Client: The target is a Crp/Fnr family transcriptional regulator from Bacillota: MHNPLFQNILPEDIPVMLKRLHAYTKSYPKEEYIRHAGDPADFIGIVESGSIHVLQDDYYGNRNITASISEGSLFGEAFVCAGIPHLPVDIVAAEDCNIMFLNGKKLLNTCDNGCEFHHTLIRNLLGIVAQNNMYLNQKIKYTSRKTTREKLMAYLTDQAKMKGSNDFTISFNRQELADYLGVERSAMSAELGKLTKLGILQTQRSHFTLLKPLD

The starting minibinder is: SIDLFELAQKTLKQMREADAQGKIPTAQEFTLFLLLYRYFENFPKVFLDIKDENGNYKYTKEQFEKLRKEFRDFYEKHKDKLKQIIILGAYQ

This is the structural model for those sequences.
Amino acid sequence: MHNPLFQNILPEDIPVMLKRLHAYTKSYPKEEYIRHAGDPADFIGIVESGSIHVLQDDYYGNRNITASISEGSLFGEAFVCAGIPHLPVDIVAAEDCNIMFLNGKKLLNTCDNGCEFHHTLIRNLLGIVAQNNMYLNQKIKYTSRKTTREKLMAYLTDQAKMKGSNDFTISFNRQELADYLGVERSAMSAELGKLTKLGILQTQRSHFTLLKPLD
Amino acid sequence: SIDLFELAQKTLKQMREADAQGKIPTAQEFTLFLLLYRYFENFPKVFLDIKDENGNYKYTKEQFEKLRKEFRDFYEKHKDKLKQIIILGAYQ
Repeated sequence: MHNPLFQNILPEDIPVMLKRLHAYTKSYPKEEYIRHAGDPADFIGIVESGSIHVLQDDYYGNRNITASISEGSLFGEAFVCAGIPHLPVDIVAAEDCNIMFLNGKKLLNTCDNGCEFHHTLIRNLLGIVAQNNMYLNQKIKYTSRKTTREKLMAYLTDQAKMKGSNDFTISFNRQELADYLGVERSAMSAELGKLTKLGILQTQRSHFTLLKPLD
Repeated sequence: SIDLFELAQKTLKQMREADAQGKIPTAQEFTLFLLLYRYFENFPKVFLDIKDENGNYKYTKEQFEKLRKEFRDFYEKHKDKLKQIIILGAYQ
């Protein structure tokens, strides 16, 4: 089991842990509904492979993808933590995926005081949620800028700073980066072209070289 | 590795600063806060058994109880609005 939630748990403890958490795994083909709004919010889900979309209707009745959740990430934990009894969202397979479901109360509530793997689970869960919180705060920082150029440059300069180099590769392809920044892919590609012509950066696929600052 | 007591201190500081500025914490910030609060209440050894590089306990019982009370006070202040924030923003 190479899920981040189970990191540093002894292999011999895993079967006992999975039984205590009432864990089960299920596979979903692309576009199959995993959960519907109104379903019990009594689980924490782990994307073991593939990805899922979180969907919510707007007031016109249009279905909007409000999140995409990929391998190694959790979902459903916020509702269990807050004691919300029914899902306010639909959850759909974005591609063929495998999902492990854990009983939310069993994962979050106290087990016996001698439960050493539960200690490790707590540490792992807090680490995952804290890291996700940092990711979303960074996303809000970029999406709150007014222009595609501002969003791109704020993101790219932060990447250079974090990696300690003006020559780096990011984990997003063009569509993923556009989605992350909240911009149209075509507008982003055009802006990257303009920045390249201005000599501000060079880019190929997910690789970027920052050459000079904007004036 | 993460020092969970330091994580809790940082989280509470951020939540209090947002509250003092009249900003509503995000659903993700509240989720992290709730997990920490639950574990302060139900798993005190997670925090009390943290040791420094020399093997000595890093935090006293008094430090733990002070932070636990601060978490509880903040939870009680905001609990009625918590569900709405998480329903509306958990996946935004």

Consultant: All structures and binding effects here are model predictions, so experiments might show otherwise.

Client: Would tryptophan in place of both Thr31 and Leu36 likely compromise the binder's hold?

Consultant: Yes, probably severely. In the template, these helix 2 residues touch target Ala78 and Leu126 respectively. The variant has no reliable pose, perhaps because one or both rings lack room.

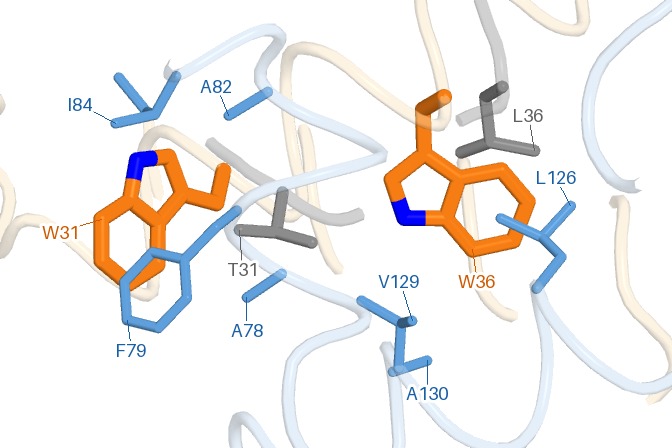
Tryptophans in place of Thr31 and Leu36 near target Ala78 and Leu126, with old side chains gray, new ones orange and target residues blue. Dashes in these pictures mark polar contacts in a single prediction; the text counts only contacts that most of the models share.

Client: Is the binder predicted to be worse with valine in place of Leu35?

Consultant: Yes, far worse in the model. From helix 2, leucine nestles against target Cys81, Leu125, Leu126 and Val129. Valine yields no convincing complex; it may be too short for this greasy patch, and it suits helices less.

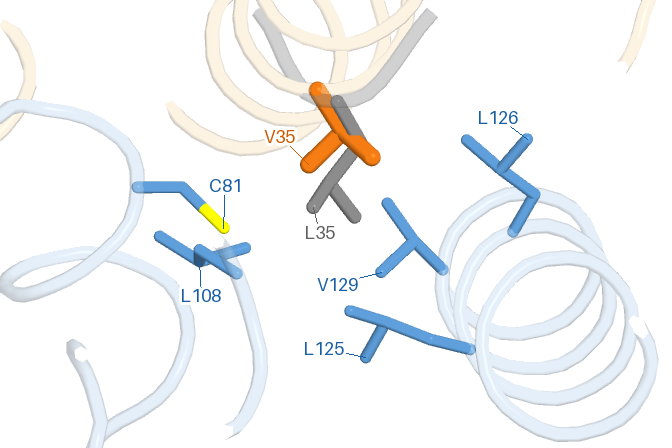
Valine in place of Leu35, near target Cys81, Leu125 and Val129.

Client: Is the target predicted to be bound less tightly with threonine in place of Val46?

Consultant: No, probably about equally tightly. This helix 3 valine only grazes target Ile122. Threonine hydrogen-bonds to target His119, but contacts elsewhere lapse. The template stays.

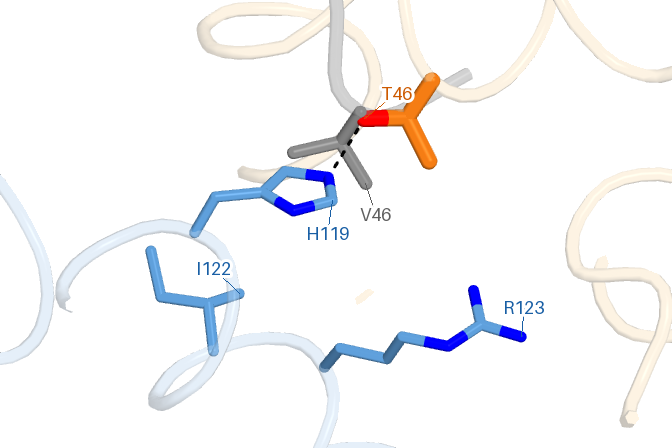
Threonine in place of Val46, near target His119 and Ile122.

Client: Would isoleucine in place of Thr26 and valine in place of Arg38 be expected to weaken the hold?

Consultant: Yes, that is likely. The loop isoleucine gains contact with target Leu136 and Ile140, but the short valine in helix 2 scarcely reaches target Leu108, where arginine rests. That loss may outweigh the gain.

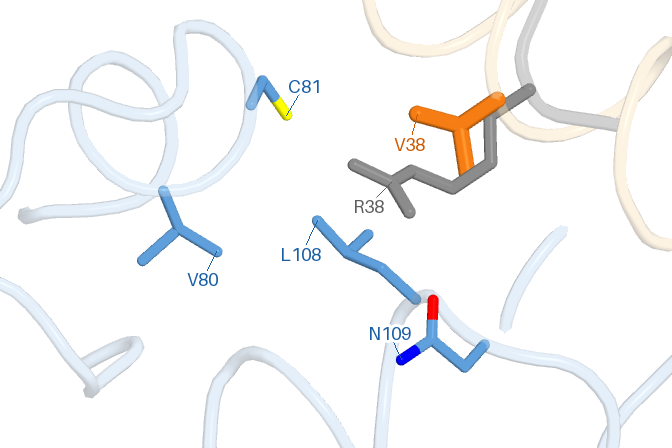
Valine in place of Arg38, near target Cys81 and Leu108.

Client: Is modelled binding worse with arginine in place of Leu35 and methionine in place of Ile86?

Consultant: Yes, predicted binding is far worse, with no dependable pose. Burying charge in Leu35's hydrophobic site is a plausible cause, though Ile86 in helix 4 also covers target Ala78, Phe79, Ala82 and Ile84.

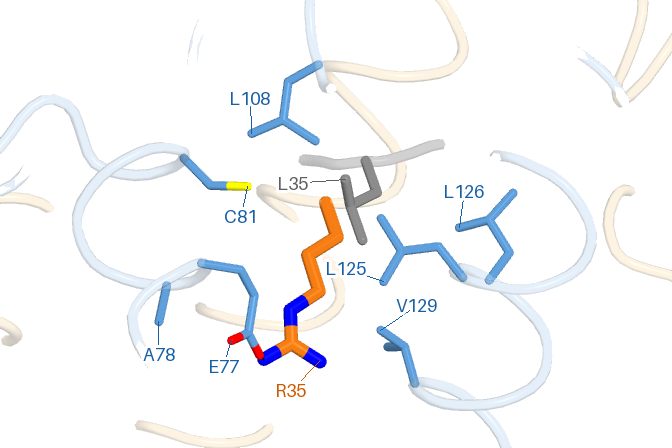
Arginine in place of Leu35, near target Cys81, Leu125 and Leu126.

Client: Will predicted binding loosen with tryptophan in place of Ile87 and isoleucine in place of Tyr91?

Consultant: Yes, it is expected to. Tryptophan keeps helix 4 against target Ile84 and Pro88. The loop isoleucine loses tyrosine's contacts with target Val54, Ala67, Ile69, Phe75 and Phe79, and its hydrogen bond to the Gly76 backbone. Either swap could be responsible.

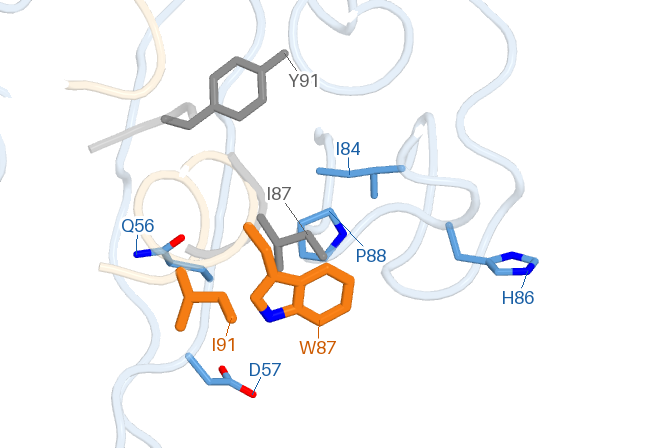
Tryptophan and isoleucine in place of Ile87 and Tyr91 near target Gln56 and Pro88, with the old binder overlaid on the new pose.

Client: Would leucine in place of both Glu29 and Tyr39 likely compromise the hold?

Consultant: Unlikely; it would probably tighten, so this becomes the template. In helix 2, Leu39 keeps tyrosine's contacts with target Ile122 and Leu126, perhaps suiting their aliphatic surface better. Leu29 gains a backbone hydrogen bond to target Asn133. Neither swap can take sole credit.

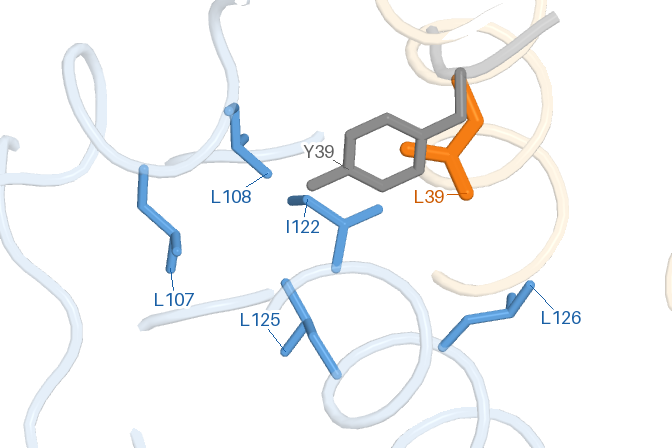
Leucine in place of Tyr39, near target Ile122 and Leu126.

Client: Is the binder expected to be worse with threonine in place of Asn42?

Consultant: Yes, it is predicted to bind worse. At the end of helix 2, asparagine hydrogen-bonds to target Asn109 and the Leu108 backbone. Threonine trades these for a backbone bond to target Thr110, suggesting that the amide matters.

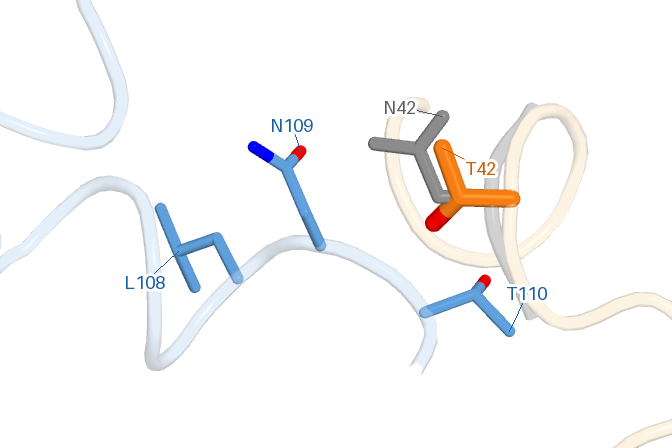
Threonine in place of Asn42, near target Leu108, Asn109 and Thr110.

Client: Is the target predicted to be held less tightly with alanine in place of Leu4?

Consultant: No, more tightly in the model, and the swap carries forward. Helix 1 loses most of this position's contact with target Leu126, while binder Lys45 gains a salt bridge with target Glu116. The local contacts don't explain the improvement.

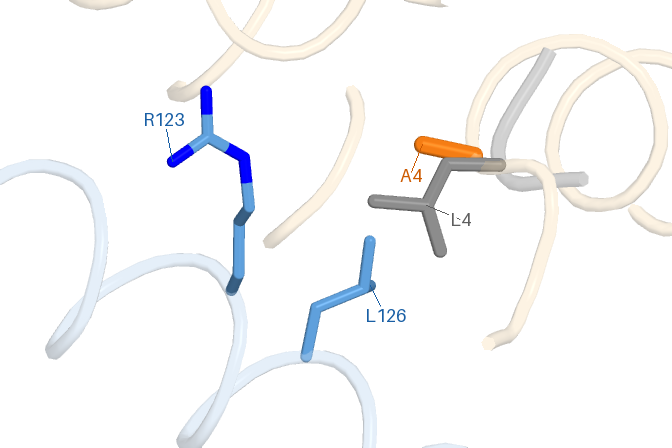
Alanine in place of Leu4, near target Arg123 and Leu126.

Client: Would methionine in place of Gln28 and isoleucine in place of Phe43 likely compromise the hold?

Consultant: Yes, probably by a wide margin. The loop phenylalanine touches target Leu108, Asn109, Thr110, His118, His119 and Ile122; isoleucine retains only Leu108 and Ile122. Losing the broad ring may hurt, but Met28 in helix 2 also gives up target Leu136.

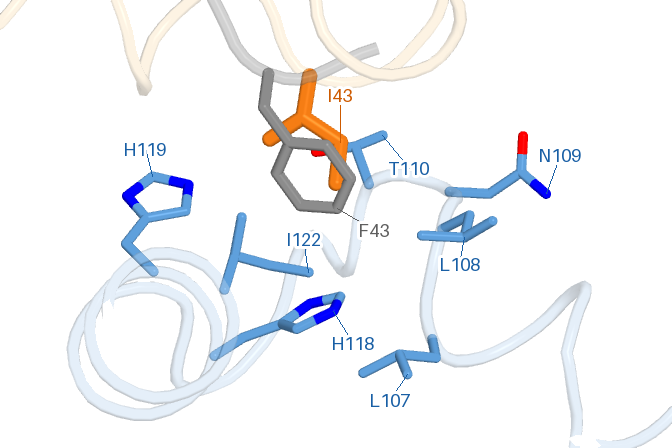
Isoleucine in place of Phe43, near target Leu108, His118 and Ile122.

Client: Is computed binding worse with glutamate back in place of Leu29 and valine in place of Phe30?

Consultant: No, predicted binding improves, and both join the template. Glu29 keeps the backbone bond to target Asn133, so that bond doesn't require leucine. Neither residue at position 30 steadily touches the target, and the contacts leave the gain unexplained.

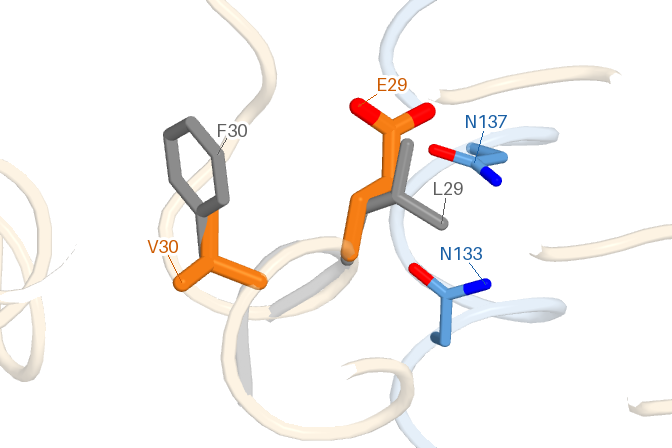
Glutamate and valine in place of Leu29 and Phe30, with target Asn133 and Asn137.

Client: Will predicted binding loosen with tryptophan in place of Ile86 and asparagine in place of Gln92?

Consultant: Yes, probably. Tryptophan touches the same target residues as isoleucine, but binder Arg38 and Asn42 lose hydrogen bonds to target Cys81 and Asn109 respectively. Its bulk may shift the binder, although the terminal asparagine also loses glutamine's faint contacts.

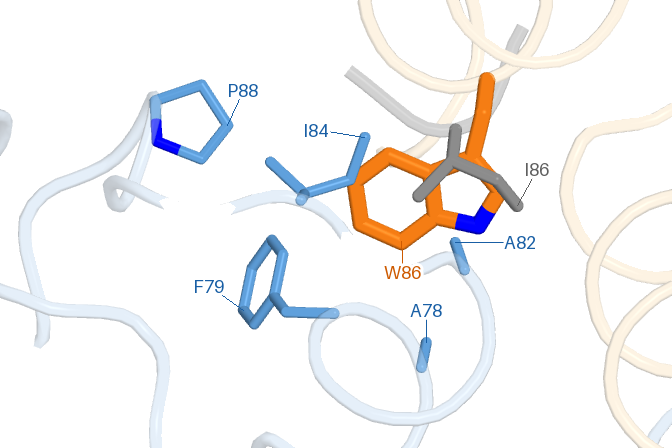
Tryptophan in place of Ile86, near target Phe79, Ala82 and Ile84.

Client: Would methionine in place of both Ala4 and Tyr91 be expected to weaken the hold?

Consultant: Unlikely; it probably stays about the same. Met4 rests against target Leu126, while Met91 exchanges tyrosine's contacts for target Gln56 and Pro88. Gains may offset losses, and the template stands.

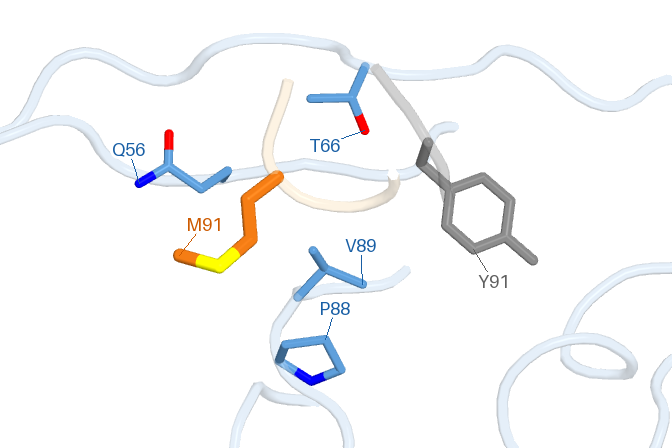
Methionine in place of Tyr91 near target Gln56 and Pro88, with the old binder overlaid on the new pose.

Client: Is the binder expected to be worse with serine in place of Ile2 and phenylalanine in place of Leu36?

Consultant: No, predicted binding is similar, so neither is kept. Serine loses only a glancing contact with target Ala130. Phenylalanine still meets target Leu126, suggesting that a modest ring fits.

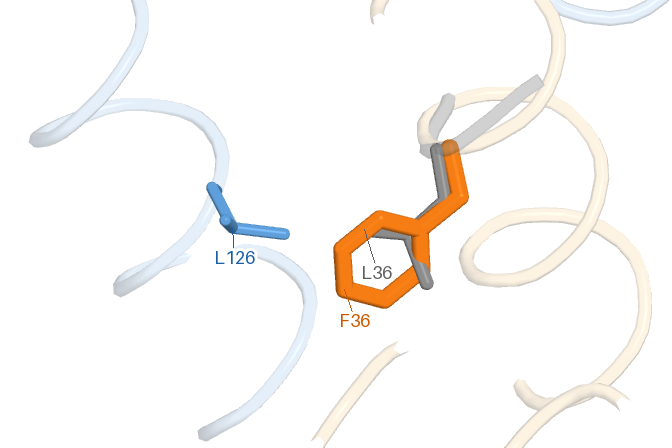
Phenylalanine in place of Leu36, near target Leu126.

Client: Is the target expected to be bound less tightly with lysine in place of Tyr91 and threonine in place of Gln92?

Consultant: No, about as tightly in the model, leaving the template unchanged. Lysine leaves tyrosine's site for target Gln56 and Pro88, and threonine brushes target Thr66. Binder Ala90 gains a backbone hydrogen bond to that residue, possibly compensating.

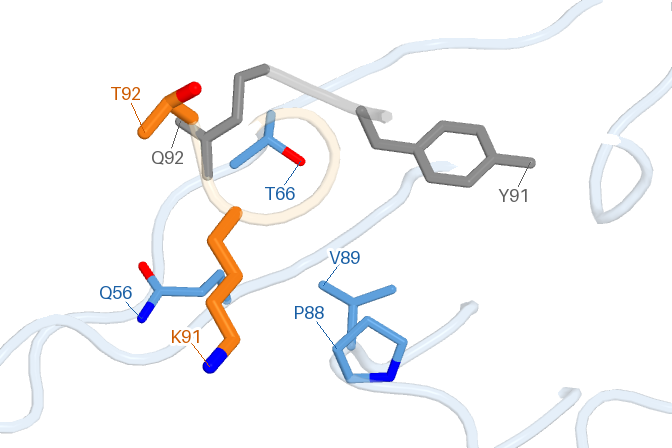
Lysine and threonine in place of Tyr91 and Gln92 near target Gln56, Thr66 and Pro88, with the old binder overlaid on the new pose.

Client: Which variant ranks highest?

Consultant: The one carrying Ala4, Val30 and Leu39, predicted to bind far better than the start: SIDAFELAQKTLKQMREADAQGKIPTAQEVTLFLLLYRLFENFPKVFLDIKDENGNYKYTKEQFEKLRKEFRDFYEKHKDKLKQIIILGAYQ

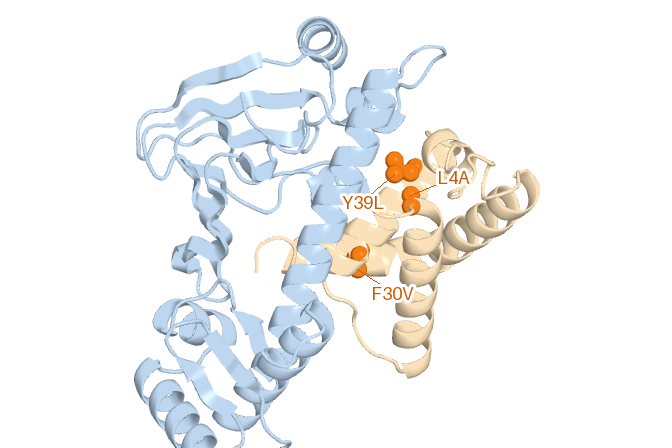
The final complex, with the target pale blue, the binder pale orange and side chains that differ from the start as orange spheres.

Client: What does this target want from a binder?

Consultant: The predictions favor medium-sized hydrophobic side chains along helix 2. Leu35 has the clearest support, with Leu32, Leu36 and Leu39 helping cover target Ile122, Leu126 and Val129. They also favor the binder's Asn42 amide beside the target's Leu108, and a small residue at position 4. Paired swaps suggest, less firmly, keeping the long Arg38, aromatic Phe43, and isoleucines at 86 and 87. Tyr91 appears replaceable by methionine or lysine despite its extensive contacts.

The predictions argue against shortening Leu35 or putting threonine at 42, and more tentatively against charge at 35 or tryptophan at 31, 36, 86 or 87.